# Designing a minibinder for a DUF2147 protein

The target is the DUF2147 domain-containing protein of *Fulvitalea axinellae*.

Target sequence: MRNFLSVFFVLFASVSFAGNPKSKGIAGQWDIKGQNYTAIYQMDAYRGKYYGRLIEYTQAGKTIKGGKEDYFISDVQKSKGGGFIGKFYTPDGKEHKFTLTWKSDTELEAKIDIGGKISVEQWTKRK

Starting binder sequence: QSSSSMSDEEAEEALRRVARILIKKGRRTGDLSGAIAFIHHNGSLLGVFTFEDVENIIEEVMEELA

Backbone model:
Amino acid sequence: MRNFLSVFFVLFASVSFAGNPKSKGIAGQWDIKGQNYTAIYQMDAYRGKYYGRLIEYTQAGKTIKGGKEDYFISDVQKSKGGGFIGKFYTPDGKEHKFTLTWKSDTELEAKIDIGGKISVEQWTKRK
Amino acid sequence: QSSSSMSDEEAEEALRRVARILIKKGRRTGDLSGAIAFIHHNGSLLGVFTFEDVENIIEEVMEELA
């Protein structure tokens, strides 16, 4: 008698909790498609934020390897909308607004605000 | 206040400034390949340069800093 009521309650509780997707981090390597170039970025987690560096750059069929210390994305953190916000730096010290929006489990769209003009990249998770 | 668009002259000046910083660092650290890649990446974001334009700027800045 008592076990029948417990089973019935568990079934309703299970239905109530359908689908809470786990929040997904962005650490790792990403294939980047820009307007006239492709690249590979490494995203590293550090103290609750993410930092990005250039691994490789390709344009016009020519590939150039990045360096170990070429960080240009910083302070990336989760936003209210489930994507990310952060900063995109040019080496002259200028800081640009940077956002990432999930398009799928393995794809992000990056938007970089350079002087009021939005540059867009498509990021695809590697490995 | 001002126009939102960067002029070609301002973009070239910005890329040359970026190139000087990165070439100096690359020579000091022994990693010019990384410096060149990052200069090209910045050139693409500025949006007014071909690959050859950026290569010419790199060559000029390397000579300037020699």

Every structure and effect on binding described here comes from computational prediction, not measurement.

## The central helix and its neighbours

Is the G43A variant's predicted binding stronger or weaker than the starting design's?

Stronger, so it becomes the incumbent, the best design so far and the basis for further edits. Binder position 43, in helix 2, makes no steady target contact as either residue. Alanine favors helices more than glycine does and may stabilize this one.

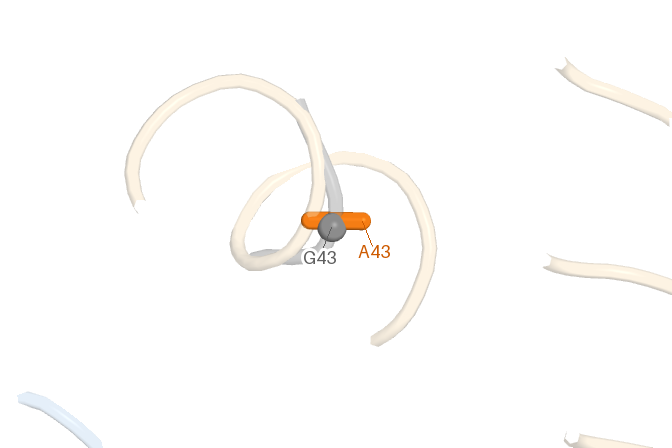
G43A, with the old side chain gray and the new one orange; target residues, blue in other close-ups, are too distant to draw. Dashes in these pictures mark polar contacts in a single prediction; the discussion ignores those that don't recur across predictions.

Does H41F reduce the binder's predicted affinity?

Yes, it seems to, and the incumbent stays. Binder His41, in helix 2, hydrogen-bonds to target Tyr41 and nestles against it, Leu54, Tyr57 and Phe72. The variant cannot be placed reliably, so its contacts are unknown. Phenylalanine lacks histidine's polar nitrogens, which this site may need.

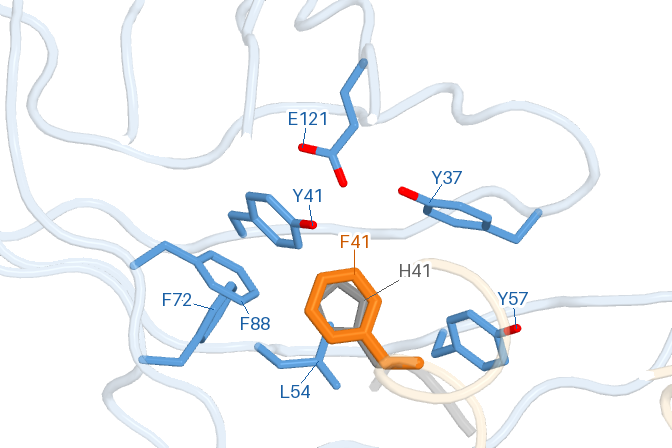
H41F among target Tyr41, Leu54, Tyr57 and Phe72.

Should K25L+S44A go into an affinity-maturation round?

No; the pair is predicted to undermine binding. Binder Ser44, in helix 2, hydrogen-bonds to target Tyr57 and touches Tyr37, whereas alanine only rests against their rings. In helix 1, binder Lys25 grazes target Glu69, while leucine finds no steady partner. The lost hydrogen bond is a plausible cause, though neither edit is tested alone.

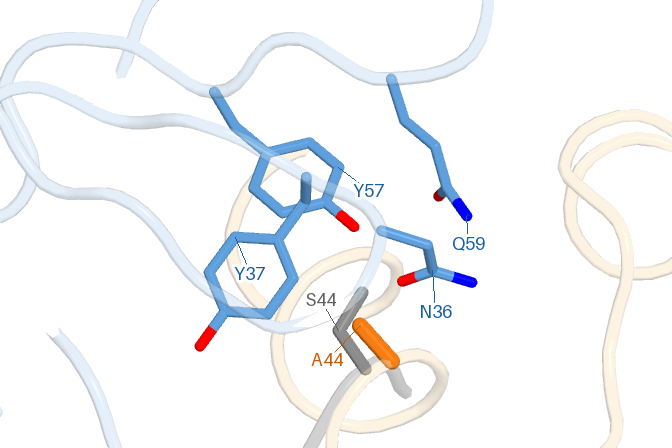
S44A beside target Asn36, Tyr37, Tyr57 and Gln59.

Compared with the incumbent, does F38A+M62K improve binding?

Yes, predicted binding improves, and both edits carry forward. Binder Phe38, in helix 2, lies against target Asp70, Phe72 and Pro91; alanine only brushes Leu54 and Asp70. Binder position 62, in helix 3, has no steady contact before or after, and binder Arg17 loses its salt bridge to target Asp92. These contacts do not explain the gain.

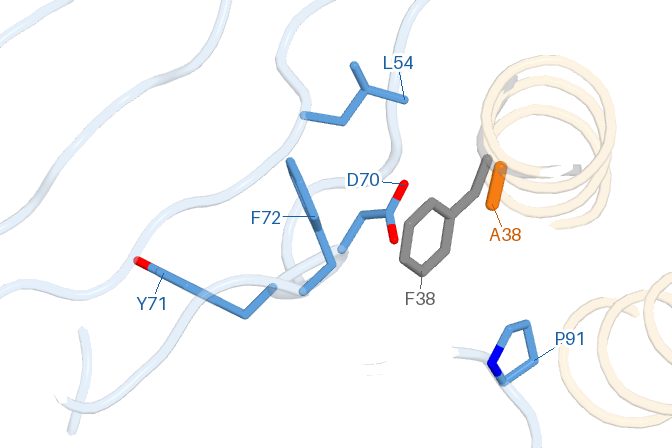
F38A near target Leu54, Asp70, Phe72 and Pro91.

Which word fits the A38F+E59K variant's binding: stronger or weaker?

Weaker, by prediction, so neither edit is kept. Binder Phe38 again meets target Phe72 and Pro91, and binder Arg17 recovers its salt bridge. Position 59, in binder helix 3, has no steady target partner either way. Its charge reversal might harm the binder itself, but the pair leaves the cause open.

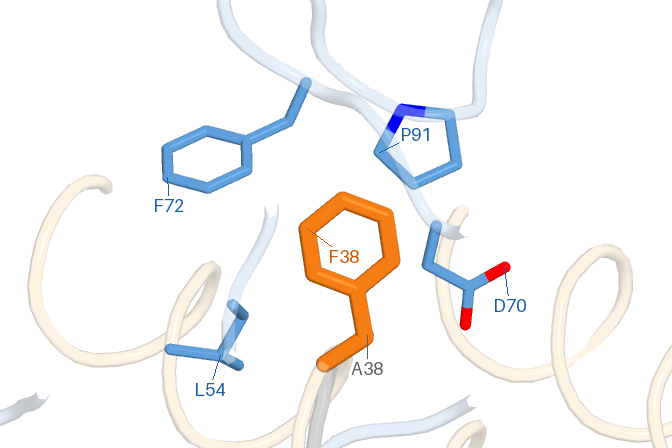
A38F near target Leu54, Asp70, Phe72 and Pro91.

## The flanks around target Pro91 and Lys62

Does N42L+F51Y reduce affinity for the target?

No, predicted affinity increases, making this the incumbent. In binder helix 2, Asn42 touches target Pro91, while leucine settles against Thr90. In helix 3, binder Tyr51 keeps phenylalanine's contacts with target Gln59 and Lys62 but not Ile64. Binder Met6 gains a backbone hydrogen bond with target Gly115, and binder Arg17 regains its salt bridge, although hydrogen bonds to target Tyr57 and Gln59 disappear. The binder may sit better overall, but neither edit can take sole credit.

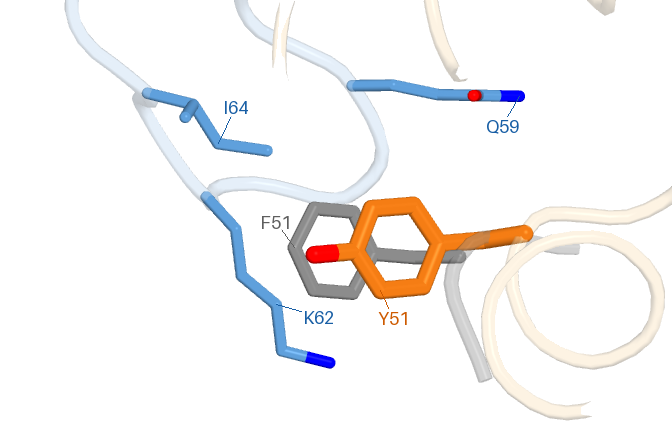
F51Y beside target Gln59, Lys62 and Ile64.

Does V18I+L42V belong in an affinity-maturation round?

It is optional; predicted binding seems unaffected, and the incumbent stays. In helix 1, binder Ile18 adds target Thr90 to valine's contacts with Pro91 and Asp92. Binder Val42 touches target Thr90 as leucine does. These similar hydrophobic side chains appear tolerated, at least together.

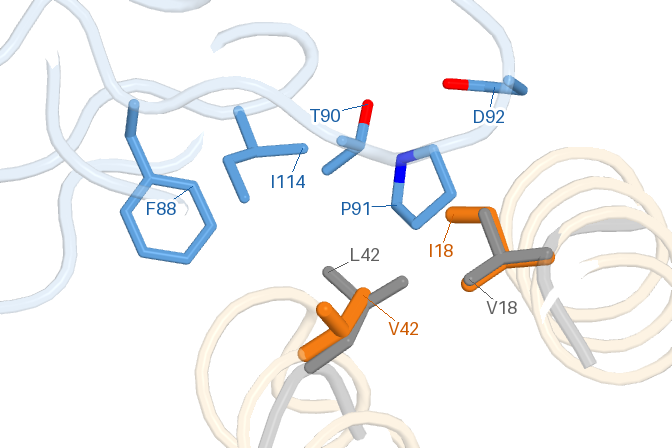
V18I+L42V near target Thr90, Pro91 and Asp92.

Does the L22M variant bind better than the incumbent?

No, computed binding is on a par, and leucine stays. Either side chain reaches from binder helix 1 to target Pro91, suggesting that both supply enough nonpolar surface for the proline ring.

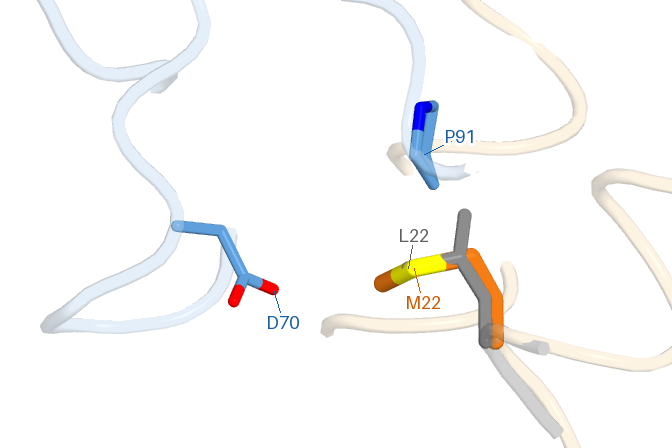
L22M beside target Asp70 and Pro91.

## Helix 2 and the following loop

Is binding stronger or weaker with L45A?

It is predicted to be weaker, so the edit is dropped. Binder Leu45, in helix 2, fits against target Phe88 and Ile114 and makes a backbone hydrogen bond to Ser119. Alanine only skims target Ile112, Ile114, Lys117 and Ser119, probably leaving this hydrophobic patch underfilled.

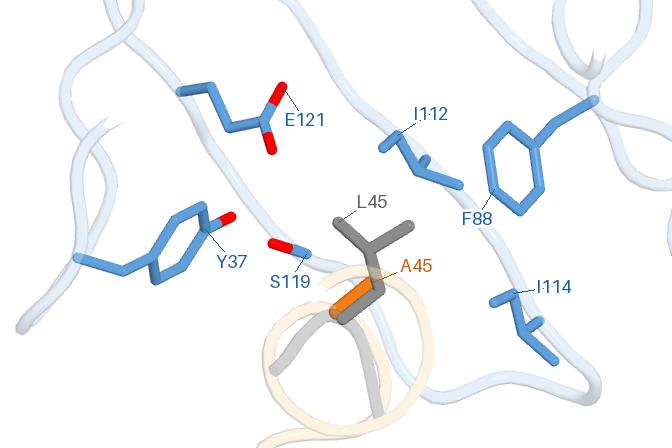
L45A among target Phe88, Ile112, Ile114 and Ser119.

Does I36V+A38T lower the binder's affinity?

Yes, modelled affinity decreases, and neither helix 2 edit is kept. Binder Val36 touches target Ile64 as isoleucine does. Binder Thr38 grazes target Leu54, like alanine, and also Asp70. The contacts explain little, though both replacements are less favorable in a helix.

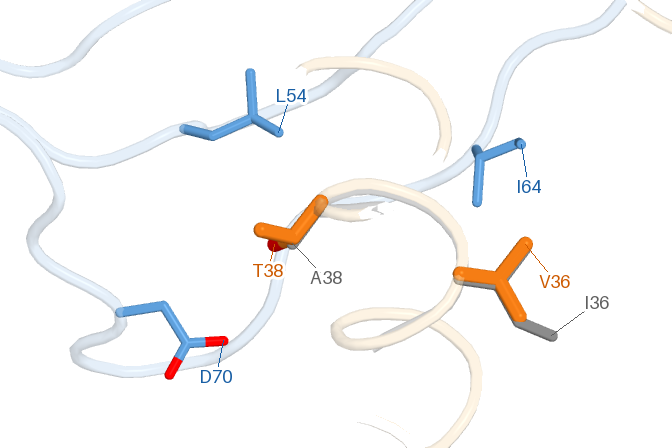
I36V+A38T near target Leu54, Ile64 and Asp70.

Should L46K+V48L advance to affinity maturation?

No; it is predicted to undermine binding severely. Binder Leu46, in helix 2, rests on target Ile114, and binder Val48, in the following loop, brushes target Lys117. The variant has no dependable modelled placement. A charge beside nonpolar Ile114 and positive Lys117 on the target could be costly, but the loop edit may contribute.

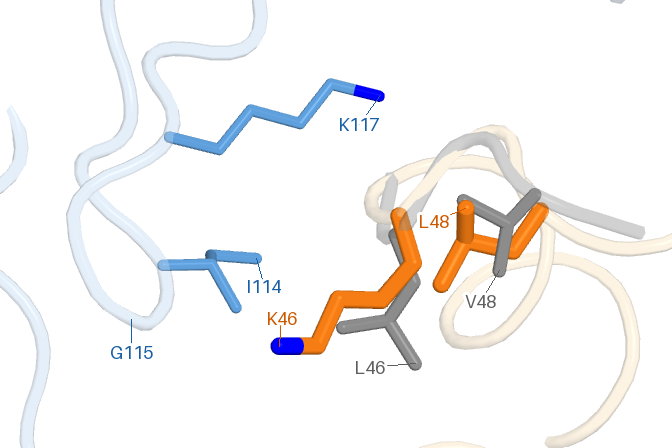
L46K+V48L near target Ile114, Gly115 and Lys117.

Set against the incumbent, does L45T improve binding?

No, predicted binding declines sharply, and leucine stays. Binder Thr45 makes only glancing contact with target Phe88, Ile114 and their neighbours, and the hydrogen bond to Ser119 disappears. Farther away, binder Lys25, Ser33 and Ile36 lose their holds on target Asp70, Lys65 and Ile64, respectively. Together with L45A, this suggests that the patch needs a large nonpolar side chain.

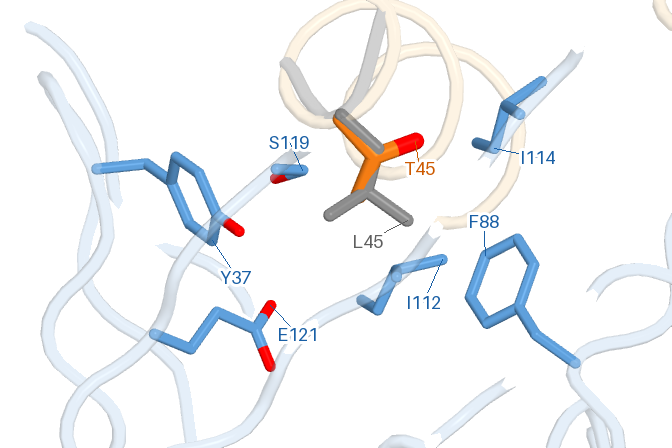
L45T among target Tyr37, Phe88, Ile114 and Ser119.

## The surface around target Phe72 and Asp70

Pick the word for binding with A38F alone: stronger or weaker?

Stronger, by prediction, and this becomes the incumbent. Where binder Ala38 scarcely reaches target Leu54, phenylalanine lies against Phe72, Phe88 and Thr90, plausibly benefiting from aromatic packing. Binder Leu22 also gains target Phe72, and binder His41 hydrogen-bonds to target Glu121 while leaving Leu54 and Phe72. Earlier comparisons pointed toward alanine, but they included second edits and preceded N42L+F51Y; either difference could explain the reversal.

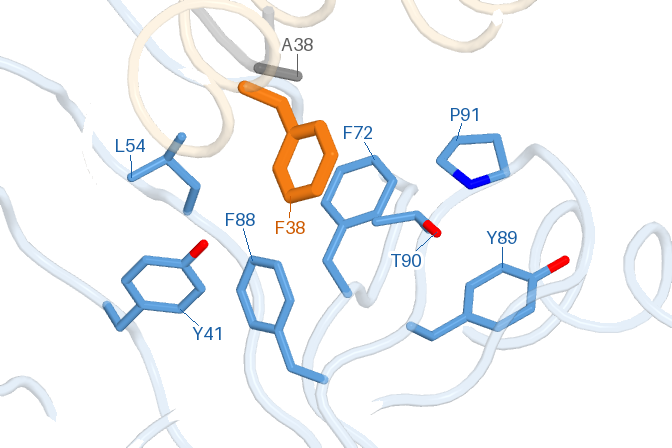
A38F among target Phe72, Phe88 and Thr90.

Does F38H reduce affinity?

Yes, predicted affinity falls, and phenylalanine stays. Binder His38 hydrogen-bonds to target Asp70 and touches Pro91, but gives up Phe72, Phe88 and Thr90. The new bond apparently fails to repay the lost packing.

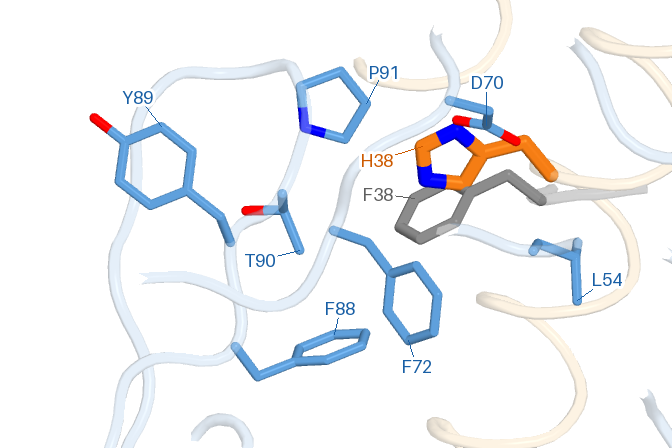
F38H near target Asp70, Phe72, Phe88 and Pro91.

Is K25R+V48F worth taking into affinity maturation?

No; it is expected to weaken binding. Binder Arg25 preserves lysine's salt bridge to target Asp70, and binder position 48 has no steady contact either way. Binder Leu22, Phe38 and Leu45 lose target Phe72, Phe88 and Ile112, respectively, while other contacts form. That rearrangement may be the cost, though it cannot be assigned to either edit.

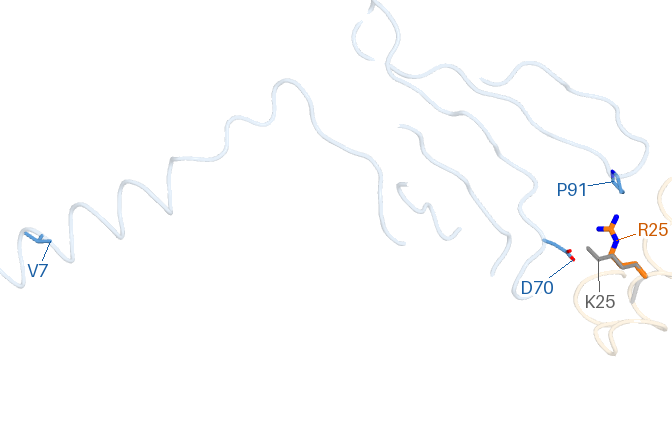
K25R near target Val7, Asp70 and Pro91.

Relative to the incumbent, does F38E improve binding?

No, predicted binding drops steeply, and the incumbent stays. Binder Glu38 loses the ring's contacts with target Phe72, Phe88 and Thr90 and brings a negative charge close to Asp70. Repulsion probably compounds the lost packing.

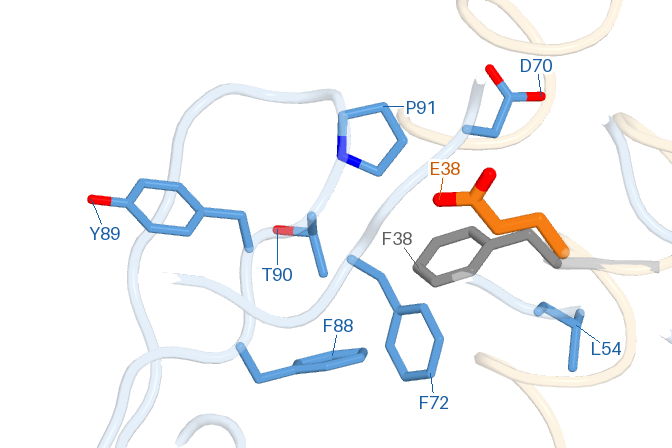
F38E near target Asp70, Phe72, Phe88 and Thr90.

## The whole interface

The best design carries N42L+G43A+F51Y+M62K, with its original Phe38 restored. It is predicted to bind far better than the starting design, and its interface is modelled with confidence.

Final binder sequence: QSSSSMSDEEAEEALRRVARILIKKGRRTGDLSGAIAFIHHLASLLGVFTYEDVENIIEEVKEELA

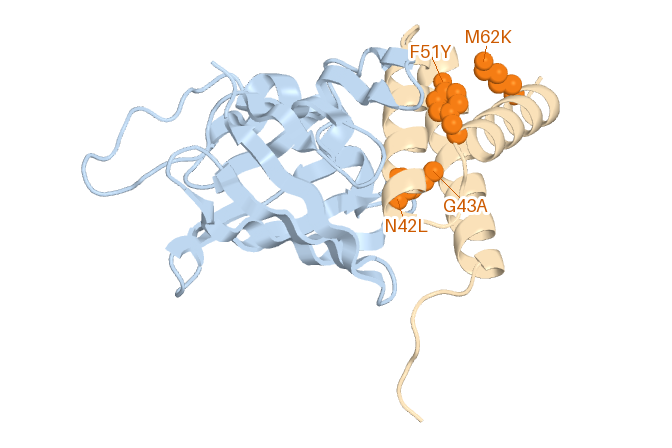
The final complex, with the target pale blue, the binder pale orange and side chains that differ from the start as orange spheres.

The predictions favor an interface built on binder helix 2. In the final setting, position 38 does best with a nonpolar aromatic ring against target Phe72 and Phe88. Binder position 41 favors histidine, which can hydrogen-bond to target Tyr41 and Glu121. Binder position 45 favors leucine's hydrophobic bulk against target Phe88, Ile112 and Ile114. Binder Ala43 helps without steady contact, while support for Ser44, Leu42 and Tyr51 comes only from paired edits.

Around this core, the favored models place nonpolar binder residues 18, 21 and 22 against target Pro91, and pair positive binder residues 17 and 25 with target Asp92 and Asp70. The predictions argue against small or polar replacements at binder position 45, phenylalanine at 41, histidine or especially glutamate at 38 and, less certainly, lysine at 46.